# Designing a minibinder against a CoA binding domain protein from Bacillota

Target sequence: MFANDILKNNQTFAVIGVSPDPEKYSYRIFKRLLENGYQTYGISPRYENIDGIPIYPDLSSVPAKIEVAVFVVNPKIGATYVTQCQEAGVQYLWMQPGTYDDALIDTLSQSQIPYVLDCILQRCPEK

Starting binder: NRFRRRLRQLQRRERRLARAWRRFEQHPGLPRERRLRIIAINKRRLRRLYAEAEALHNNNPELTEEEADEALELIMAIFLLIYGFIDAEEELRA

In silico complex, binder last:
Amino acid sequence: MFANDILKNNQTFAVIGVSPDPEKYSYRIFKRLLENGYQTYGISPRYENIDGIPIYPDLSSVPAKIEVAVFVVNPKIGATYVTQCQEAGVQYLWMQPGTYDDALIDTLSQSQIPYVLDCILQRCPEK
Amino acid sequence: NRFRRRLRQLQRRERRLARAWRRFEQHPGLPRERRLRIIAINKRRLRRLYAEAEALHNNNPELTEEEADEALELIMAIFLLIYGFIDAEEELRA
Repeated sequence: MFANDILKNNQTFAVIGVSPDPEKYSYRIFKRLLENGYQTYGISPRYENIDGIPIYPDLSSVPAKIEVAVFVVNPKIGATYVTQCQEAGVQYLWMQPGTYDDALIDTLSQSQIPYVLDCILQRCPEK
Repeated sequence: NRFRRRLRQLQRRERRLARAWRRFEQHPGLPRERRLRIIAINKRRLRRLYAEAEALHNNNPELTEEEADEALELIMAIFLLIYGFIDAEEELRA
């Protein structure tokens, strides 16, 4: 399945919408990717640090080339990140459940960046 | 206000279905046919709830950021419950 290929063949992930709250799915997704050995960068305009890990305000500030951008924000907010992903040269977009609507899907298709509609927590096992 | 009232209704339904999942997990000794029926019923209920949560989320373009985040959290929770039952079904049919 395409989602599994993305996880198998890429190393560097951004998680857009991270939160320091352990009860939030964005926190759990961030930690899950780290636990599975991925080079994982959190993106948020609200937080500078989560559990001692630096968090970045936008994709351009990340000190690495991001291969996969994982969206954990609502479609309105997510739409504002698509251009950032294009400018950063992101290779794949990973859309979590609840992060897309028809308008955003049209935007993703026009961006020409390959994307999947899938869930990190389902695809990446707990360690 | 009307959004929050609807969201709370969906959240309550999600919590009831989460409890149904926990009861199902706690009773693995039930007959296989009975467990498959419980899975089918709850998957149907969860899929309906998922569609309602998506519709609530997508049909309210003026949500605050906090409201949209709450809806996203609900949708994610429902999604994971659906897969809990899907995985259980695959184990029973293997």

All structures and outcomes described here came from a structural model, so they are plausible predictions that no measurement has verified.

## Helices 2 and 3 at the interface

In round 1, the binder's Leu72 went to Ile and Tyr83 to Asp, and the variant scored far below the starting design, the first reference. On helix 3, Leu72 had rested against the target's Val72, Val73 and Gly98, and Tyr83 against its Gln122. The variant could not be placed reliably on the target, so its contacts were unknown. Either isoleucine's branching near the backbone or the loss of the ring could have been responsible.

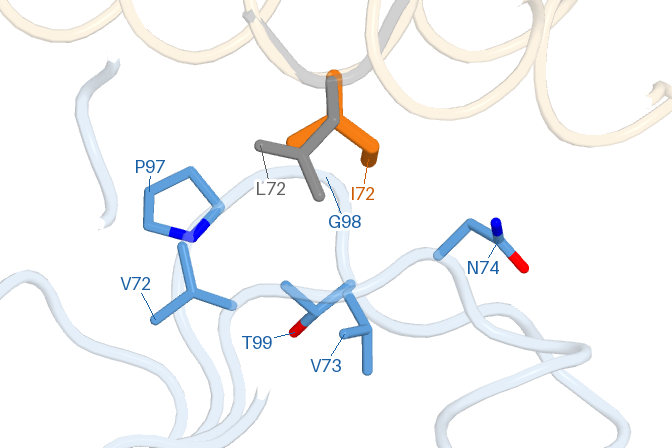
Leu72 to Ile, overlaid on the earlier pose near target Val72, Val73 and Gly98, with the old side chain gray, the new one orange and target residues blue. The close-ups each come from a single predicted structure, whose polar contacts are dashed; the text goes by what most predictions agree on, which may be fewer bonds.

Round 2 changed the binder's His57 to Asn and Glu73 to Arg, which made the modelled interaction far weaker. On helix 2, His57 had touched target Pro75 and hydrogen-bonded to the Gly98 backbone; the short Asn hardly reached either. On helix 3, Arg73 still met target Tyr25 but lost glutamate's hydrogen bond to that residue's backbone and its contact with Lys24. New polar contacts elsewhere evidently did not compensate.

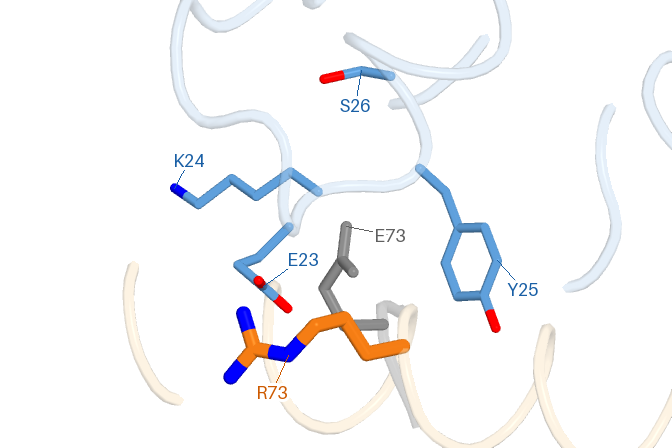
Glu73 to Arg, beside target Lys24 and Tyr25.

Round 3, His57 to Gln, scored above the reference and replaced it. Gln57 gave up the contact with target Pro75 but kept the hydrogen bond to Gly98, probably because its amide reaches farther than asparagine's. The binder's Asp69 also gained a salt bridge to target Arg46, and its Met76 a contact with target Val72.

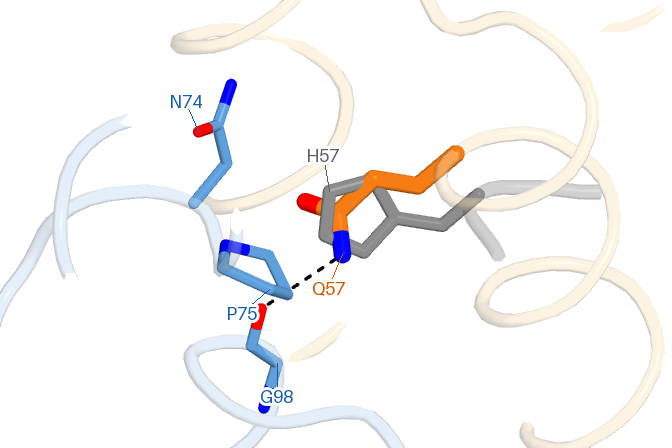
His57 to Gln, with target Pro75 and Gly98.

Changing Gln57 to Arg in round 4 left the modelled interaction about the same, and Gln stayed. Arginine touched target Pro75 and hydrogen-bonded to the backbones of both Gly98 and Tyr100. Losses elsewhere may have offset this, including the Asp69 salt bridge and the contact between binder Leu72 and target Val72.

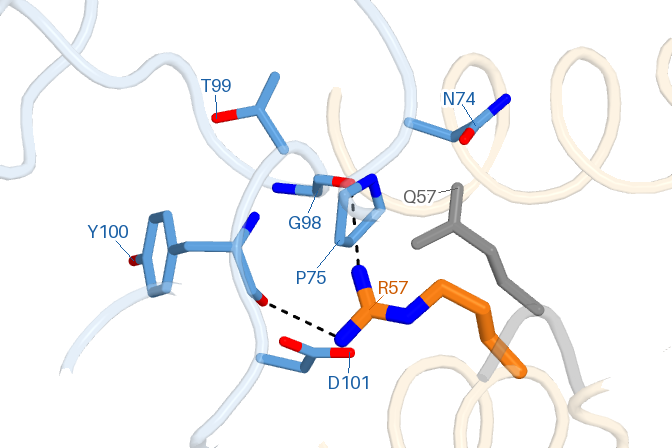
Gln57 to Arg, near target Pro75, Gly98 and Tyr100.

## Along helix 3

Round 5 combined Glu73 to Arg with Leu80 to Phe and was expected to hurt greatly. Leu80 had lain against target Tyr25 and Leu121, and the larger Phe touched Cys119 as well. However, Arg73 again lost the target's Lys24 and the Tyr25 backbone, and binder Ala77 came away from Tyr25. A positive charge near Lys24 or extra bulk at position 80 may have unseated the helix.

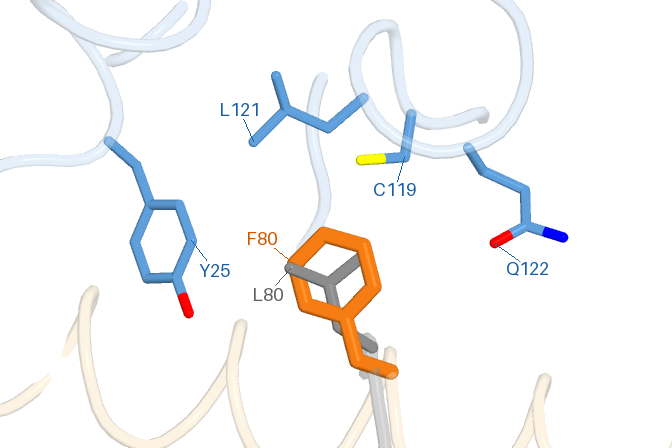
Leu80 to Phe, among target Tyr25, Cys119 and Leu121.

In round 6, Glu65 to Asp, near the start of helix 3, scored level with the reference and was not kept. The shorter acid lost glutamate's salt bridge to target Arg46 and only grazed Asn74 and Lys76. Binder Asp69 also traded Arg46 for a hydrogen bond to Asn74, suggesting that these salt bridges were replaceable.

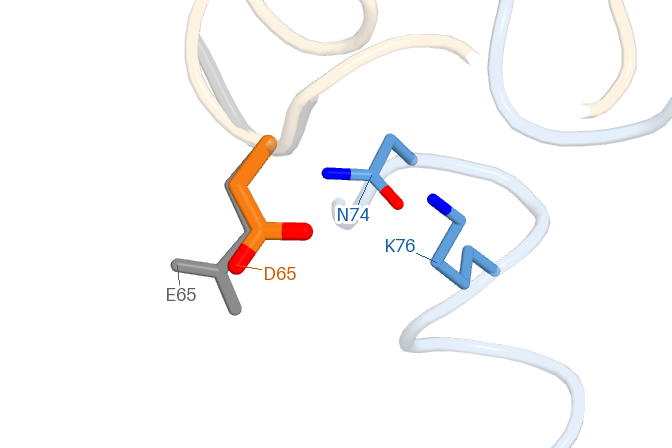
Glu65 to Asp, near target Asn74 and Lys76, with the old binder overlaid on the new pose.

With Leu72 to Met and Tyr83 to His in round 7, the modelled interaction got stronger, and this design became the reference. Met72 kept leucine's contacts with target Val72, Val73 and Gly98 and added Thr99, as a long, flexible side chain might along a loop. His83 met target Gln122, as tyrosine had. Binder Asn58 gained a hydrogen bond to the target's Asp102 backbone and Asp69 one to Asn74, while Asp69 left Arg46 and Glu73 lost Lys24 and its bond to Tyr25. Neither edit could be credited alone.

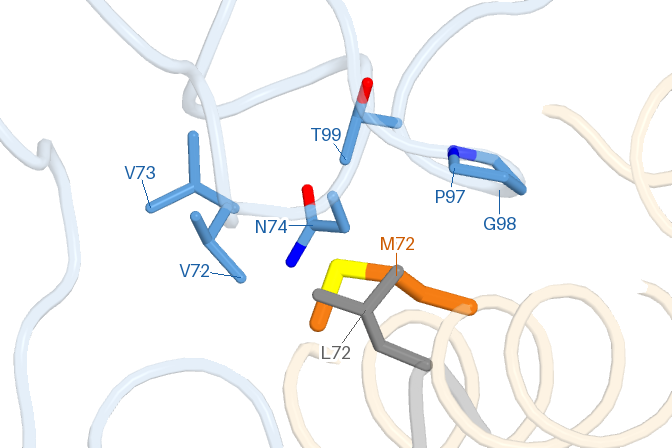
Leu72 to Met, against target Val72, Val73, Gly98 and Thr99.

Round 8 took Met72 to Phe and scored below the reference. The ring kept target Val72, Gly98 and Thr99 but missed Val73. Binder Glu73 regained its earlier contacts, while the hydrogen bonds from Asn58 and Asp69 disappeared, suggesting that the rigid ring shifted how the binder sat.

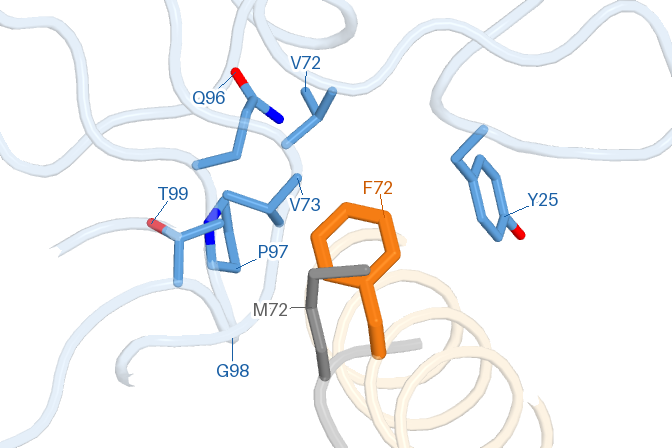
Met72 to Phe, with target Val72, Val73, Gly98 and Thr99.

Phe79 to Tyr, in round 9, was expected neither to help nor to hurt, so Phe remained. Both rings lay against target Pro97 and Cys119, and the added hydroxyl found no new partner.

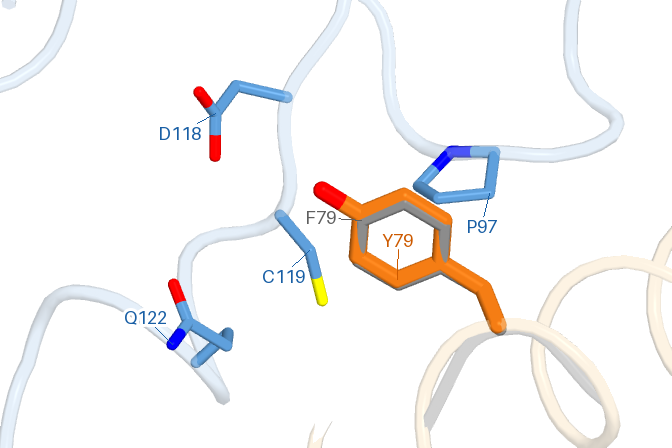
Phe79 to Tyr, beside target Pro97 and Cys119.

## The connecting loop and the helices beside it

Round 10, Glu62 to Asp, made no real difference to the modelled interaction and was set aside. In the binder's loop between helices 2 and 3, either acid merely brushed target Lys76, so shortening it had little to disturb.

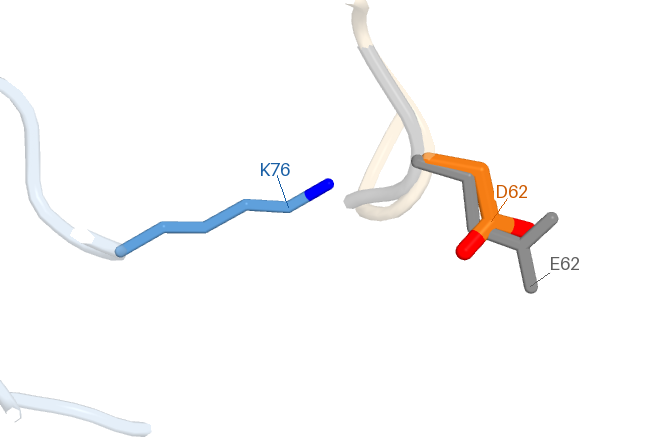
Glu62 to Asp, near target Lys76.

Round 11 paired Glu73 to Gln with Leu80 to Phe and scored far below the reference. Gln73 scarcely touched target Tyr25, where glutamate had packed. Phe80 had the same partners as leucine now did, target Tyr25, Cys119 and Leu121, but binder Ala77 lost Tyr25 and Met76 lost Gln96. Since glutamine is neutral, a positive charge could not explain this result; the missing acid or the bulky ring might.

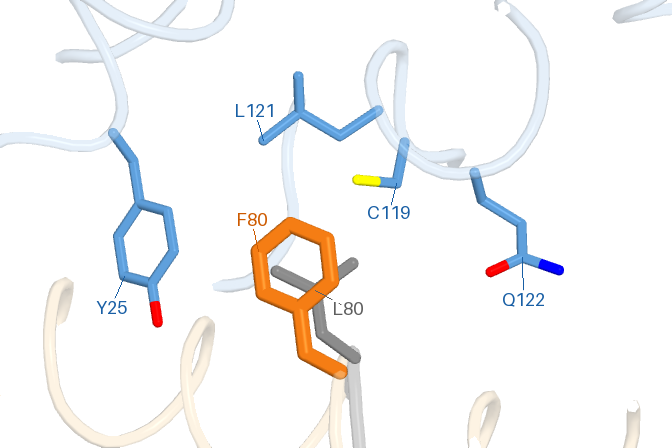
Leu80 to Phe, with target Tyr25, Cys119 and Leu121.

The modelled interaction got weaker in round 12, which changed Glu62 to Tyr and Met76 to Leu. Tyr62 made no lasting contact, where glutamate had made little. In the middle of helix 3, Leu76 kept target Tyr25 and Pro97 but lost Gln96. Leucine's shorter reach was a plausible cause, although the loop edit could have contributed.

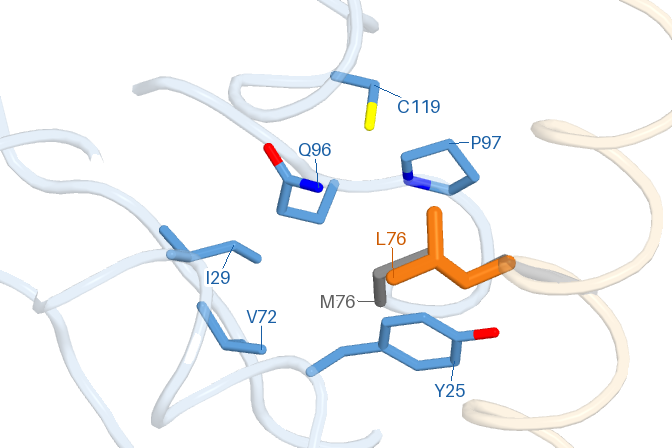
Met76 to Leu, among target Tyr25, Gln96 and Pro97.

Asp69 to Tyr, in round 13, was expected to hurt. This helix 3 residue exchanged its hydrogen bond to target Asn74 for packing against Lys24. A small polar acceptor apparently suited the site better than a large ring.

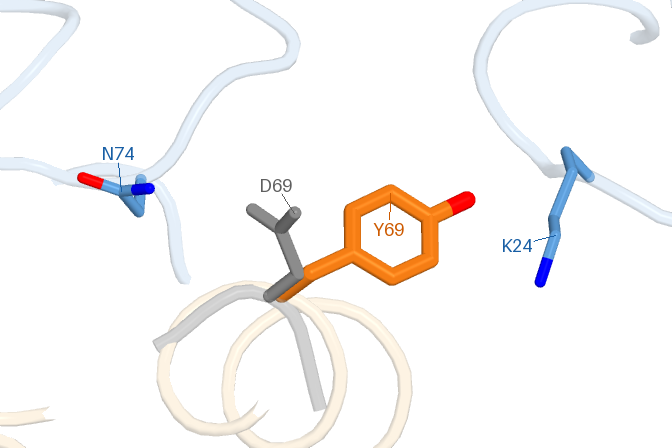
Asp69 to Tyr, with target Lys24 and Asn74.

In round 14, the loop edit Pro61 to Asn scored about even with the reference, which was retained. Both residues only skimmed target Lys76. Neighbouring Asn60 gained a hydrogen bond to target Asp101, without a predicted benefit.

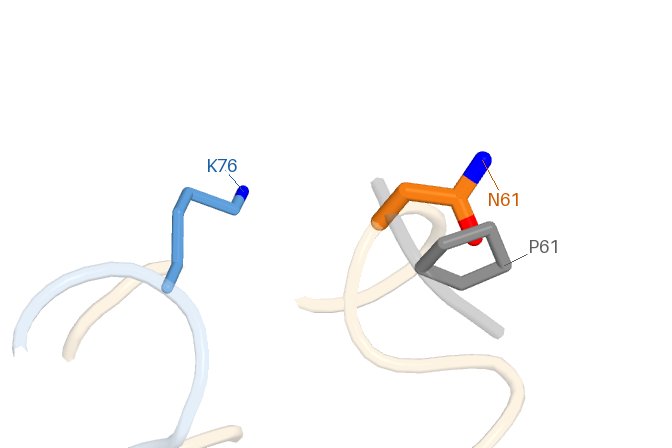
Pro61 to Asn, near target Lys76.

## The faces toward Tyr25 and Gly98 of the target

Round 15 changed Glu73 to Lys and Leu80 to Tyr, and the modelled interaction became much weaker. Lys73 lost glutamate's packing on target Tyr25 and found no stable partner. Tyr80 kept leucine's three neighbours, yet binder Ala77 lost Tyr25, as in every variant that replaced Glu73. Neither position was ever edited alone, so their effects could not be separated.

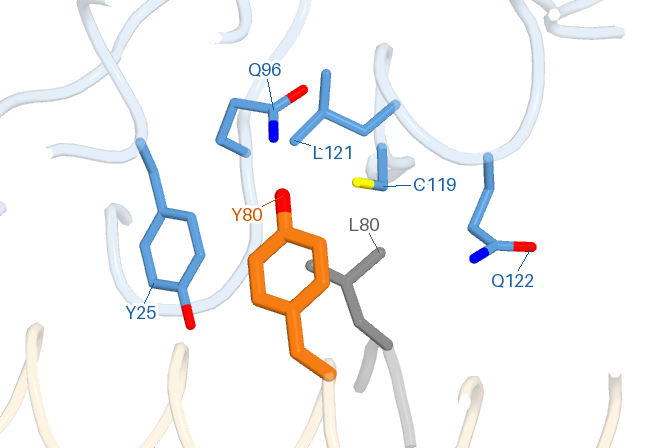
Leu80 to Tyr, beside target Tyr25, Cys119 and Leu121.

Pro61 to His with Met72 to His, in round 16, scored far below the reference. Position 61 went from marginal contact to a backbone hydrogen bond with target Lys76. His72 hydrogen-bonded to the target's Gly98 backbone but lost Val73 and Thr99, and binder Met76 lost Gln96. A polar ring may have been a poor substitute for methionine against the valines, despite the added bonds.

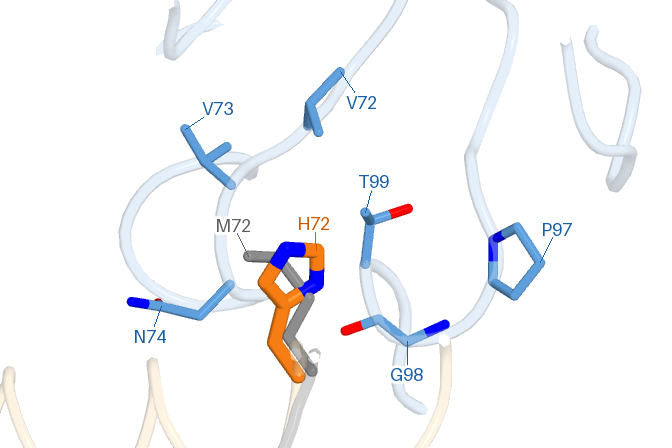
Met72 to His, with target Val72, Val73, Gly98 and Thr99.

Round 17, Asn58 to Ile with Met72 to Leu, was expected to hurt. On helix 2, Ile58 still touched target Asp101, but its nonpolar side chain could not replace asparagine's hydrogen bond to the Asp102 backbone. Leu72 kept target Val72, Val73 and Gly98 but fell short of Thr99, and binder Asp69 lost its bond to Asn74. Either edit could have accounted for the decline.

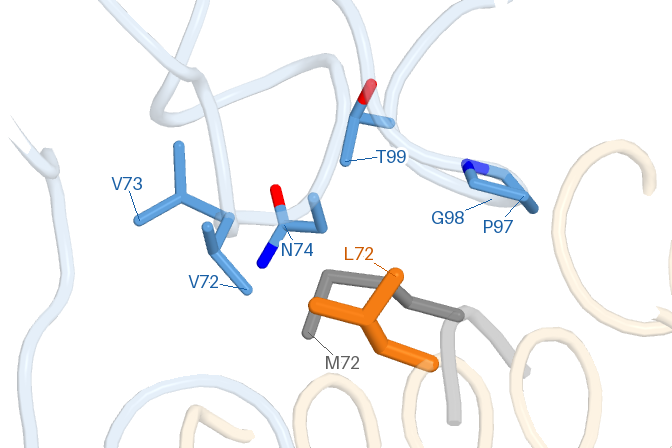
Met72 to Leu, near target Val72, Val73, Gly98 and Thr99.

## What the target wants from a binder

The best design came from round 7 and carried His57 to Gln, Leu72 to Met and Tyr83 to His. It scored far above the starting design, with a confidently predicted interface.

Final binder: NRFRRRLRQLQRRERRLARAWRRFEQHPGLPRERRLRIIAINKRRLRRLYAEAEALQNNNPELTEEEADEAMELIMAIFLLIHGFIDAEEELRA

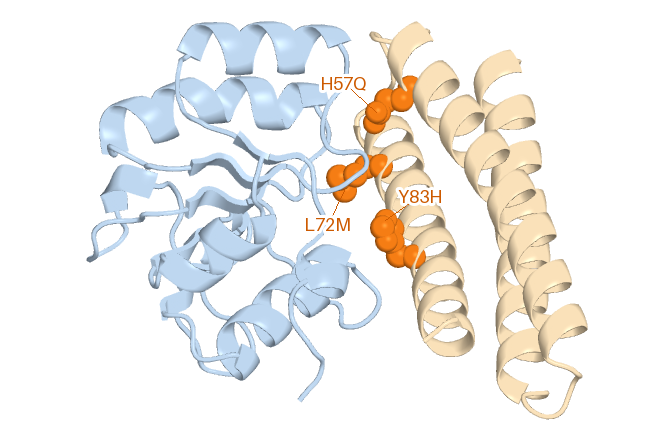
The whole final complex, with the target pale blue, the binder pale orange and side chains that differ from the start as orange spheres.

The predictions favored a largely nonpolar face on helix 3. At binder position 72 they preferred flexible Met, the only residue tried that touched target Val72, Val73, Gly98 and Thr99 together. Ile75 and Met76 covered the target's Pro97 region, with Met76 also reaching Tyr25 and Gln96. Position 79 accepted Phe or Tyr against Pro97 and Cys119, while Glu73, Ala77 and Leu80 gathered around target Tyr25.

Around that face, the predictions favored polar side chains: Gln or Arg at binder position 57 to donate a hydrogen bond to the target's Gly98 backbone, Asn58 for the Asp102 backbone, and Asp69 for Asn74. His83 and Asp87 met target Gln122. Binder positions 61, 62 and 65 tolerated modest edits without gain.

The predictions argued against Phe at binder position 72 and Tyr at 69. They also disfavored replacing Glu73, putting a ring at 80, His at 72, Asp at 83 or Ile at 58, and shortening Met76, although these were seen only in paired edits. Extra hydrogen bonds did not by themselves improve predicted binding when packing along helix 3 was lost.